# Nanobody mutations at the PqqD interface

The target was bacterial coenzyme PQQ synthesis protein D (PqqD).

Target sequence: MRKPKAKVVSGNYMDKIPHIAENHEWRELDDGIVEVDMPHKGFYAKIAQKFFHKPAVSHIKLDKYGSVVWKNIDGERTIYDIVGKMNETFPEEESDMLKRVITFFSTLEMNKFVVLK

Starting nanobody, numbered sequentially rather than by an antibody scheme: QVQLQESGGGLVQAGGSLRLSCAASGQTFGIQIMGWFRQAPGKEREFVALIFPKIGMMYYADSVQGRFTISRDNAETTVYLQMNSLKPEDTAVYYCAATRGGPTTAAEEYDYWGQGTQVTVSS

In silico complex, binder last:
Amino acid sequence: MRKPKAKVVSGNYMDKIPHIAENHEWRELDDGIVEVDMPHKGFYAKIAQKFFHKPAVSHIKLDKYGSVVWKNIDGERTIYDIVGKMNETFPEEESDMLKRVITFFSTLEMNKFVVLK
Amino acid sequence: QVQLQESGGGLVQAGGSLRLSCAASGQTFGIQIMGWFRQAPGKEREFVALIFPKIGMMYYADSVQGRFTISRDNAETTVYLQMNSLKPEDTAVYYCAATRGGPTTAAEEYDYWGQGTQVTVSS
Repeated sequence: MRKPKAKVVSGNYMDKIPHIAENHEWRELDDGIVEVDMPHKGFYAKIAQKFFHKPAVSHIKLDKYGSVVWKNIDGERTIYDIVGKMNETFPEEESDMLKRVITFFSTLEMNKFVVLK
Repeated sequence: QVQLQESGGGLVQAGGSLRLSCAASGQTFGIQIMGWFRQAPGKEREFVALIFPKIGMMYYADSVQGRFTISRDNAETTVYLQMNSLKPEDTAVYYCAATRGGPTTAAEEYDYWGQGTQVTVSS
């Protein structure tokens, strides 16, 4: 199995600033849950077109943690800043929050919901 | 070697609720998506909902949107399907499925399957 060659330079992942990718409109639902539009591009779009017969986007719901993370993506806050916001919002979960936020952003980037700059 | 074990099926009256569980065990490293499918007698297996267990991103079939909620436990090895406002047409065997691939509603792209749990909604 070939390992990815991507490297974290000087531990600077936390200094990256997330930006919502183009064509990912979103809205806040009544209970504070965020719903994000996912354009049907590439592999996912191929699957969606075959089985859904739907418009060009899918509506993806985030859980309570992902909803707060998403609402704090403003193109100015670093991932470090967002971990801070999450710790304020969910203080009893602070011990796991760093890993949760890192996992969240790595998954969002892989699925092209965000760009990390 | 991933094993999926469903539970929580049963008989319920229309308008009622049930909560299904699916526990994943074995070599669960790398599972990216877990989901629920259902199959009514004489019909094809139909997508219900999926979740990225590690981050709680979720997608639902139109037929269950607003009535069903997929979720996971804190350990991220068990997913749940909360089924509210149940209708007789929700009667089916419900299957838990998992894949190491990306999000999909195509049953043939899921690598691991549970044995199924019967849900019967009486009128």

All structures and binding effects here were computed, and none was measured.

## The target helix and the edge of the site

Round 1 mutated the binder from I to M at position 55, in CDR2, where I55 had rested against the target's helical T103, F104 and T107. As a result, predicted affinity decreased. The variant could not be placed reliably, so its contacts were unknown. Flexible methionine may have fitted the helix less snugly than branched isoleucine.

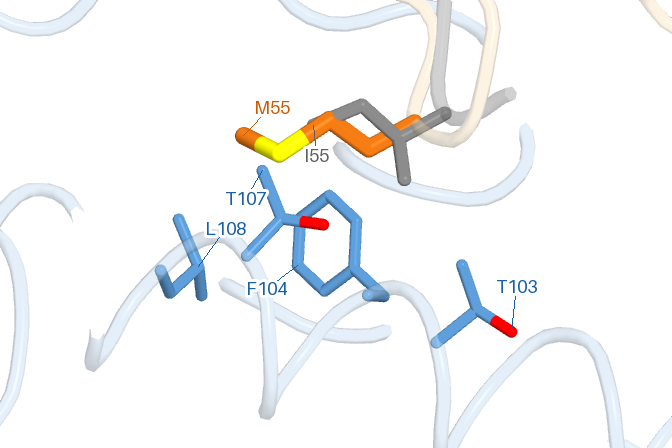
I to M at binder position 55 near target T103, F104, T107 and L108, with the old side chain gray, the new one orange and target residues blue. The close-ups each come from a single predicted structure, whose polar contacts are dashed; the description keeps to bonds found in a majority of the models.

Round 2 made two CDR3 mutations, E to D at position 108 and E to Q at position 109. E108 had no lasting target contact, and E109 only grazed target I47. With this pair on the binder, modelled binding was about flat against the best design so far. Neither new residue engaged the target steadily, which probably explained the indifference, and neither was kept.

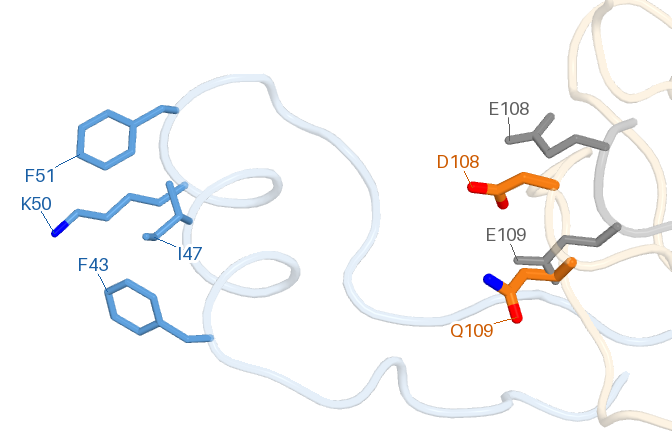
E to D at binder position 108 and E to Q at 109, with target F43, I47, K50 and F51.

Round 3 looked at T to A at position 105, a CDR3 residue with no stable partner on the target. Predicted call: essentially no effect on binding. A105 brushed target F51, apparently too lightly to matter, and T105 stayed.

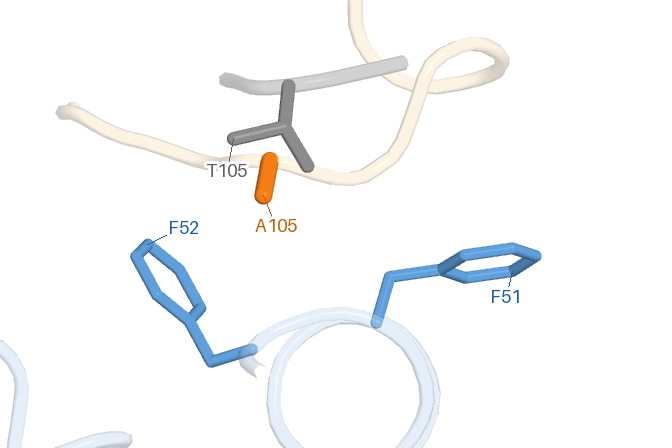
T to A at binder position 105, with the target's F51 and F52.

Round 4 changed P to S at position 103 and T to P at position 104. These CDR3 residues had lightly touched target N111 and I47, respectively. As a result of the pair, predicted affinity fell sharply, and no dependable binding geometry emerged. Moving the proline may have reshaped the loop, but neither mutation could be blamed alone.

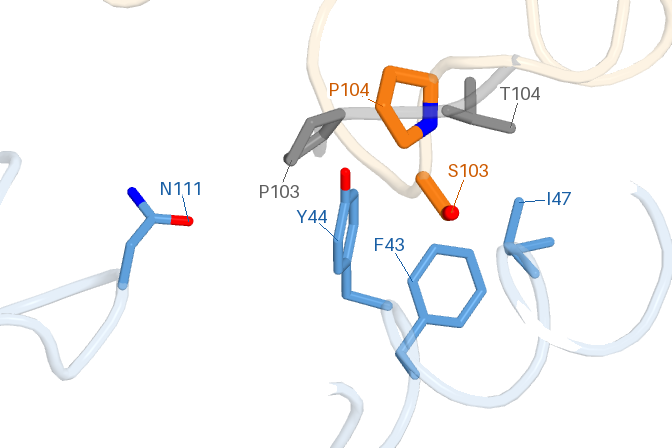
P to S at binder position 103 and T to P at 104, overlaid on the earlier pose near target F43, Y44, I47 and N111.

## The CDR2 loop

Round 5 changed F to W at position 52, whose ring had lain against target T107. With tryptophan on the binder, computed binding was down relative to the best design so far. Its placement was uncertain, though the larger ring may have been hard to accommodate beside the helix.

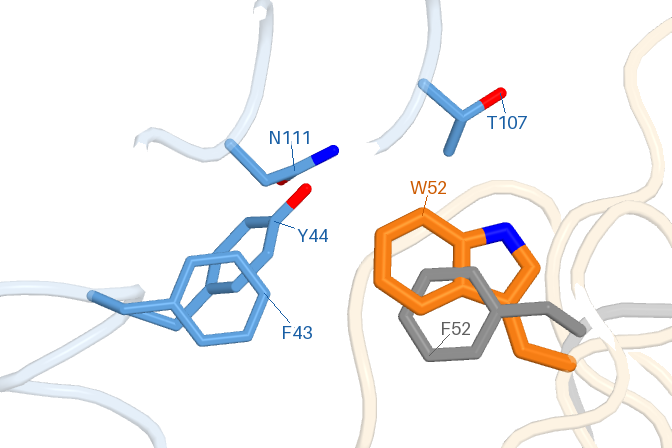
F to W at binder position 52, with target F43, Y44, T107 and N111.

Round 6 looked at G to H at position 56 together with E to M at position 108. G56 had made a backbone-to-backbone hydrogen bond with target D63, while E108 had no regular partner. Predicted call: greatly reduced binding. The model settled on no trustworthy complex. Glycine might have allowed a backbone shape that histidine resisted, although the two mutations were not separated.

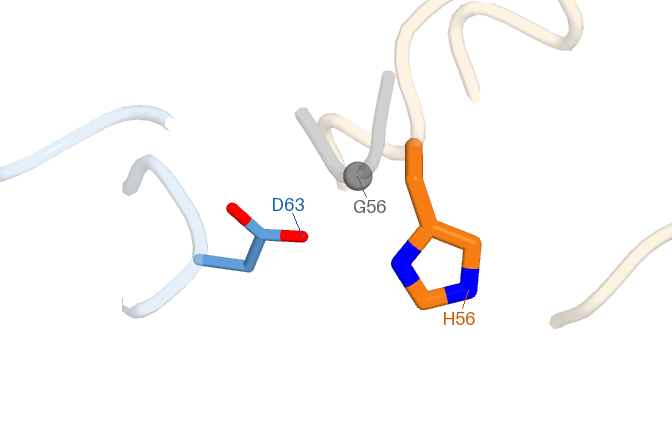
G to H at binder position 56, with target D63.

Round 7 changed K to Y at position 54, where lysine had just reached target T103. The result was a large drop in expected affinity. Without a reliable structure, contacts could not explain why so lightly engaged a position mattered.

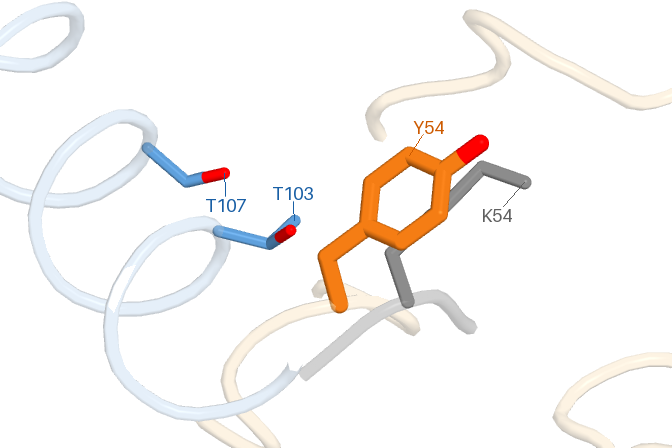
K to Y at binder position 54, with target T103 and T107.

Round 8 changed F to I at position 52, removing the ring that sat against target T107. Isoleucine on the binder: predicted binding far below the best design so far, still the starting sequence. No convincing arrangement was found. Hydrophobicity alone seemed insufficient here, perhaps because a branched chain could not replace a flat ring.

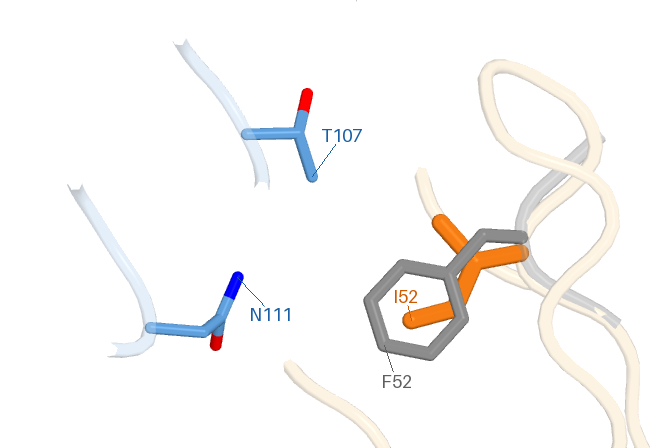
F to I at binder position 52, with target T107 and N111.

## CDR3 between the target's strands and helix

Round 9 looked at G to S at position 30, in CDR1, with P to F at position 103, in CDR3. G30 had no persistent contact, and P103 only skimmed target N111. Predicted call: greatly enhanced binding. Both mutations were carried forward.

F103 lay against M38 and I60 on the target's strands and formed a backbone hydrogen bond to target N111. The binder also shifted: its F52 gained contact with target N111 and its K54 settled against target T103, while its M58 lost packing against target D63. Covering hydrophobic strand residues with a ring was the likeliest benefit, since S30 made no steady contact, but neither mutation was tested alone.

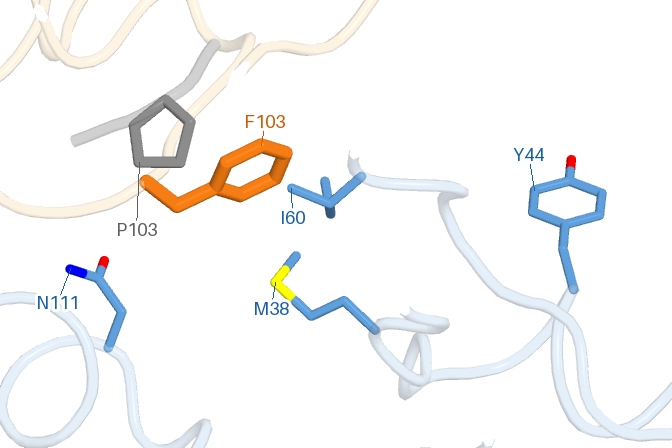
P to F at binder position 103, with target M38, Y44, I60 and N111.

Round 10 changed G to S at position 56 and F to Y at position 103. G56 had bonded to the backbone of target D63, and F103 had covered target M38 and I60 while bonding to N111. As a result of these mutations, computed affinity decreased steeply.

Y103 kept those contacts and added packing and a hydrogen bond with target S58. However, S56 now pressed on target D63, the binder's framework R72 lost its salt bridge to D63, and binder K54 came off target T103. A side chain at 56 may have disturbed the salt bridge, though the tyrosine could also have contributed.

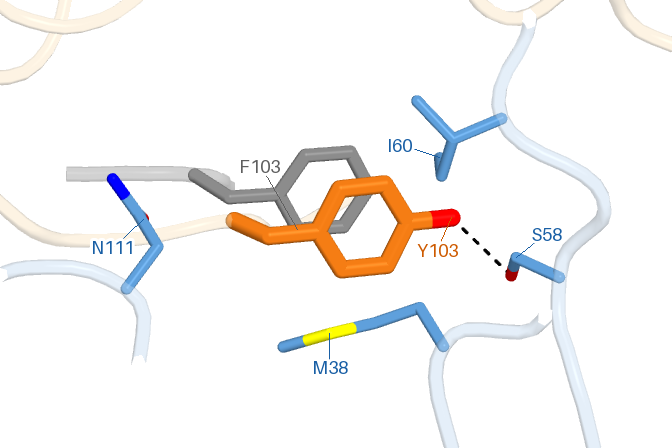
F to Y at binder position 103, with target M38, S58, I60 and N111.

Round 11 changed G to V at position 102, where glycine had made only glancing contact with target M110 and N111. With valine on the binder, modelled binding was up over the best design so far, and the mutation was kept. V102 nestled against both helix residues, probably supplying nonpolar surface that glycine lacked.

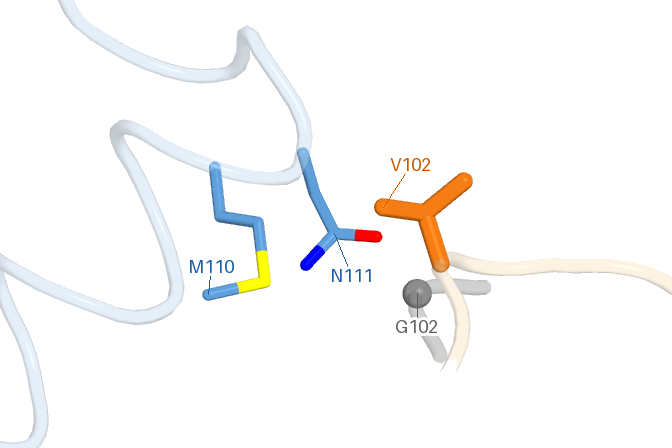
G to V at binder position 102, with target M110 and N111.

## CDR2 and CDR3 across the site

Round 12 looked at F to V at position 52, whose ring by then leaned on target T107 and N111. Predicted call: much weaker binding. V52 scarcely reached T107. Binder Y59 gained a hydrogen bond to target S58, but binder M57 and F103 lost their packing against target L108 and S58, respectively. The short side chain seemed to loosen the surrounding interface too.

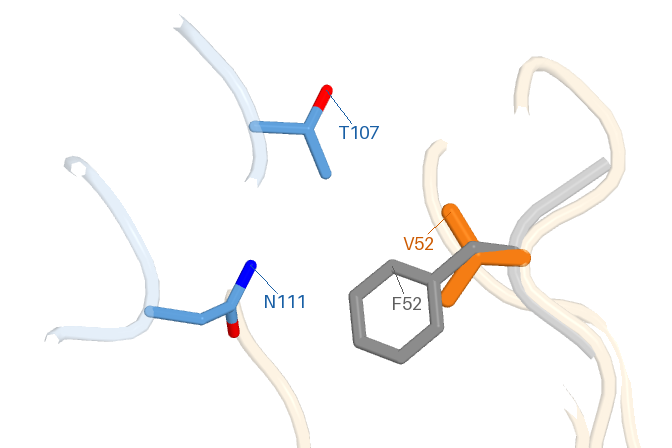
F to V at binder position 52, with target T107 and N111.

Round 13 changed I to V at position 55 and G to E at position 56. I55 had covered target T103, F104 and T107, while G56 in this design lightly touched target K61, L62 and D63. As a result of the pair, predicted affinity dropped heavily.

V55 retained the helix contacts, but E56 put a negative charge against target D63. Binder R72 lost its salt bridge, and binder K54 its hold on target T103. Repulsion was a plausible contributor, although neutral serine had accompanied the same losses, suggesting that crowding also mattered. Valine's share remained unknown.

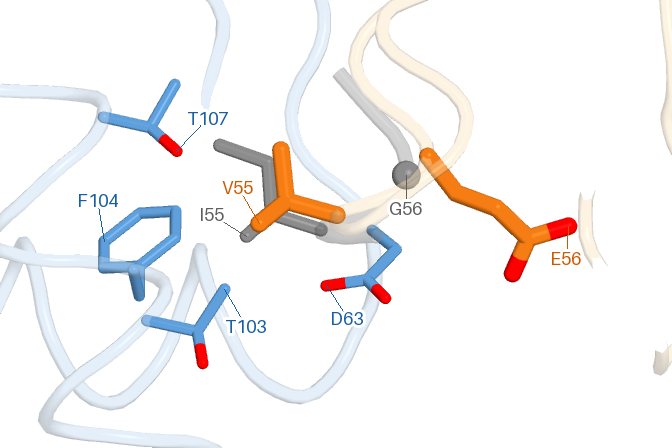
I to V at binder position 55 and G to E at 56, with target D63, T103, F104 and T107.

Round 14 changed Y to R at position 59 and F to W at position 103. Y59 had lain along target S58, H59 and I60, and F103 had contacted target M38, S58 and I60 and bonded to N111. Both on the binder: expected binding far down against the best design so far.

R59 retained only S58, and W103 kept M38 and I60 but lost S58 and the hydrogen bond. Binder M58 regained target D63. Either replacement may have matched the strand surface less well.

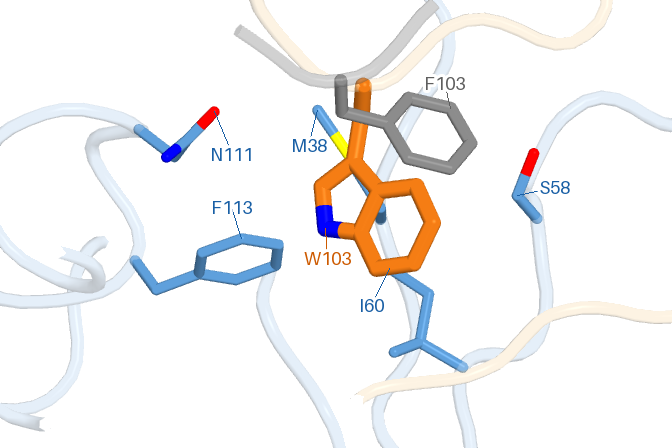
F to W at binder position 103, with target M38, S58, I60, N111 and F113.

Round 15 looked at V to D at position 102, where valine had fitted against target M110 and N111. Predicted call: strongly reduced binding. D102 hardly met either residue, and binder M57 lost target L108, although binder M58 picked up target D63. A charged carboxylate was probably a poor partner for the nonpolar methionine at target position 110.

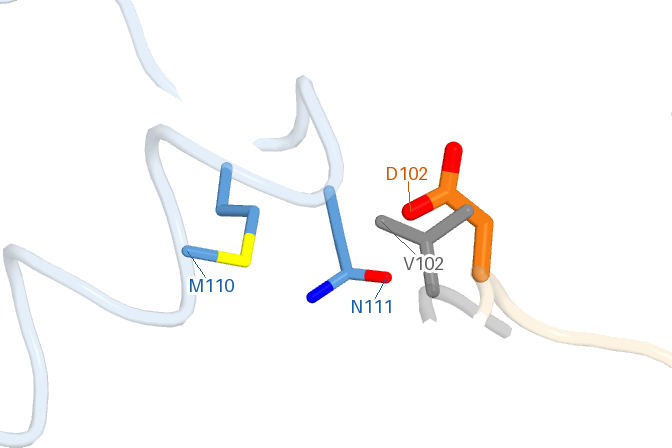
V to D at binder position 102, with target M110 and N111.

Round 16 changed F to L at position 52, replacing the ring that met target T107 and N111. As a result, modelled affinity decreased greatly. L52 made only faint contact with both, and again binder M57 lost target L108 while binder M58 gained target D63. Like isoleucine and valine, leucine apparently lacked the ring's shape and reach.

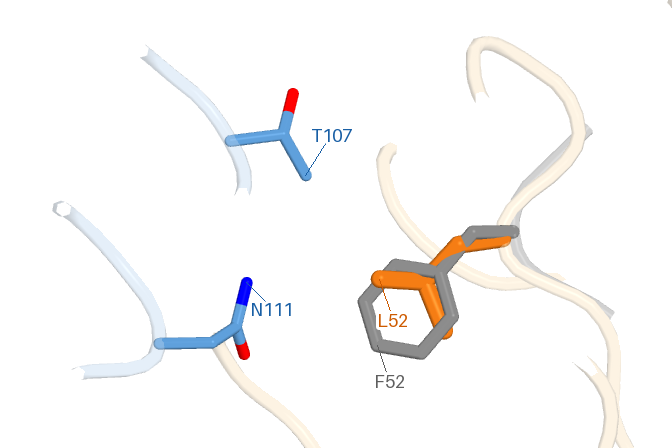
F to L at binder position 52, with target T107 and N111.

## The interface as a whole

The best design overall came from round 11 and carried G to S at position 30, G to V at position 102 and P to F at position 103. Its predicted binding was far better than the start's, and its interface was modelled with confidence.

Final sequence: QVQLQESGGGLVQAGGSLRLSCAASGQTFSIQIMGWFRQAPGKEREFVALIFPKIGMMYYADSVQGRFTISRDNAETTVYLQMNSLKPEDTAVYYCAATRGVFTTAAEEYDYWGQGTQVTVSS

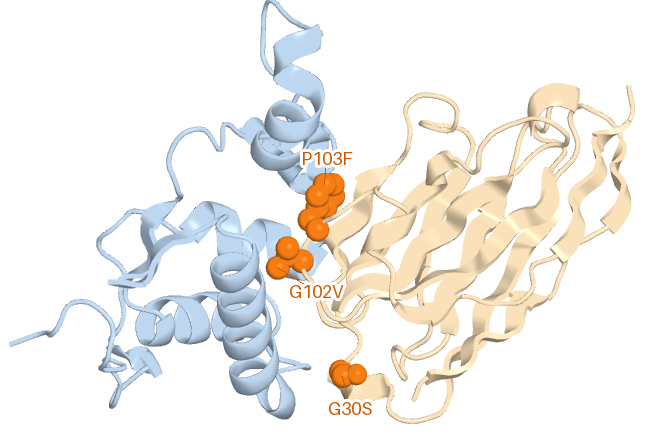
The final complex, with the target pale blue, the binder pale orange and side chains that differ from the start as orange spheres.

The predictions favored a binder that covered both the target's helix and its strands with closely fitted, mostly nonpolar side chains. On the helix, that meant phenylalanine at binder position 52, isoleucine at 55 and valine at 102, with lysine retained at 54. On the strands, it meant the binder's aromatic F103 and Y59, while its M57 spanned target I60, L62, L108 and F113. Polar links completed the site: backbone hydrogen bonds from binder M58 to target K61 and from binder F103 to target N111, and the salt bridge from binder R72 to target D63.

The predictions disfavored aliphatic residues or a larger ring at binder position 52, tyrosine at 54, methionine at 55 and aspartate at 102. They also argued for keeping glycine at 56, tyrosine at 59 and a plain phenyl ring at 103, though that evidence came only from paired mutations. Modest changes at 105, 108 and 109 offered no predicted gain.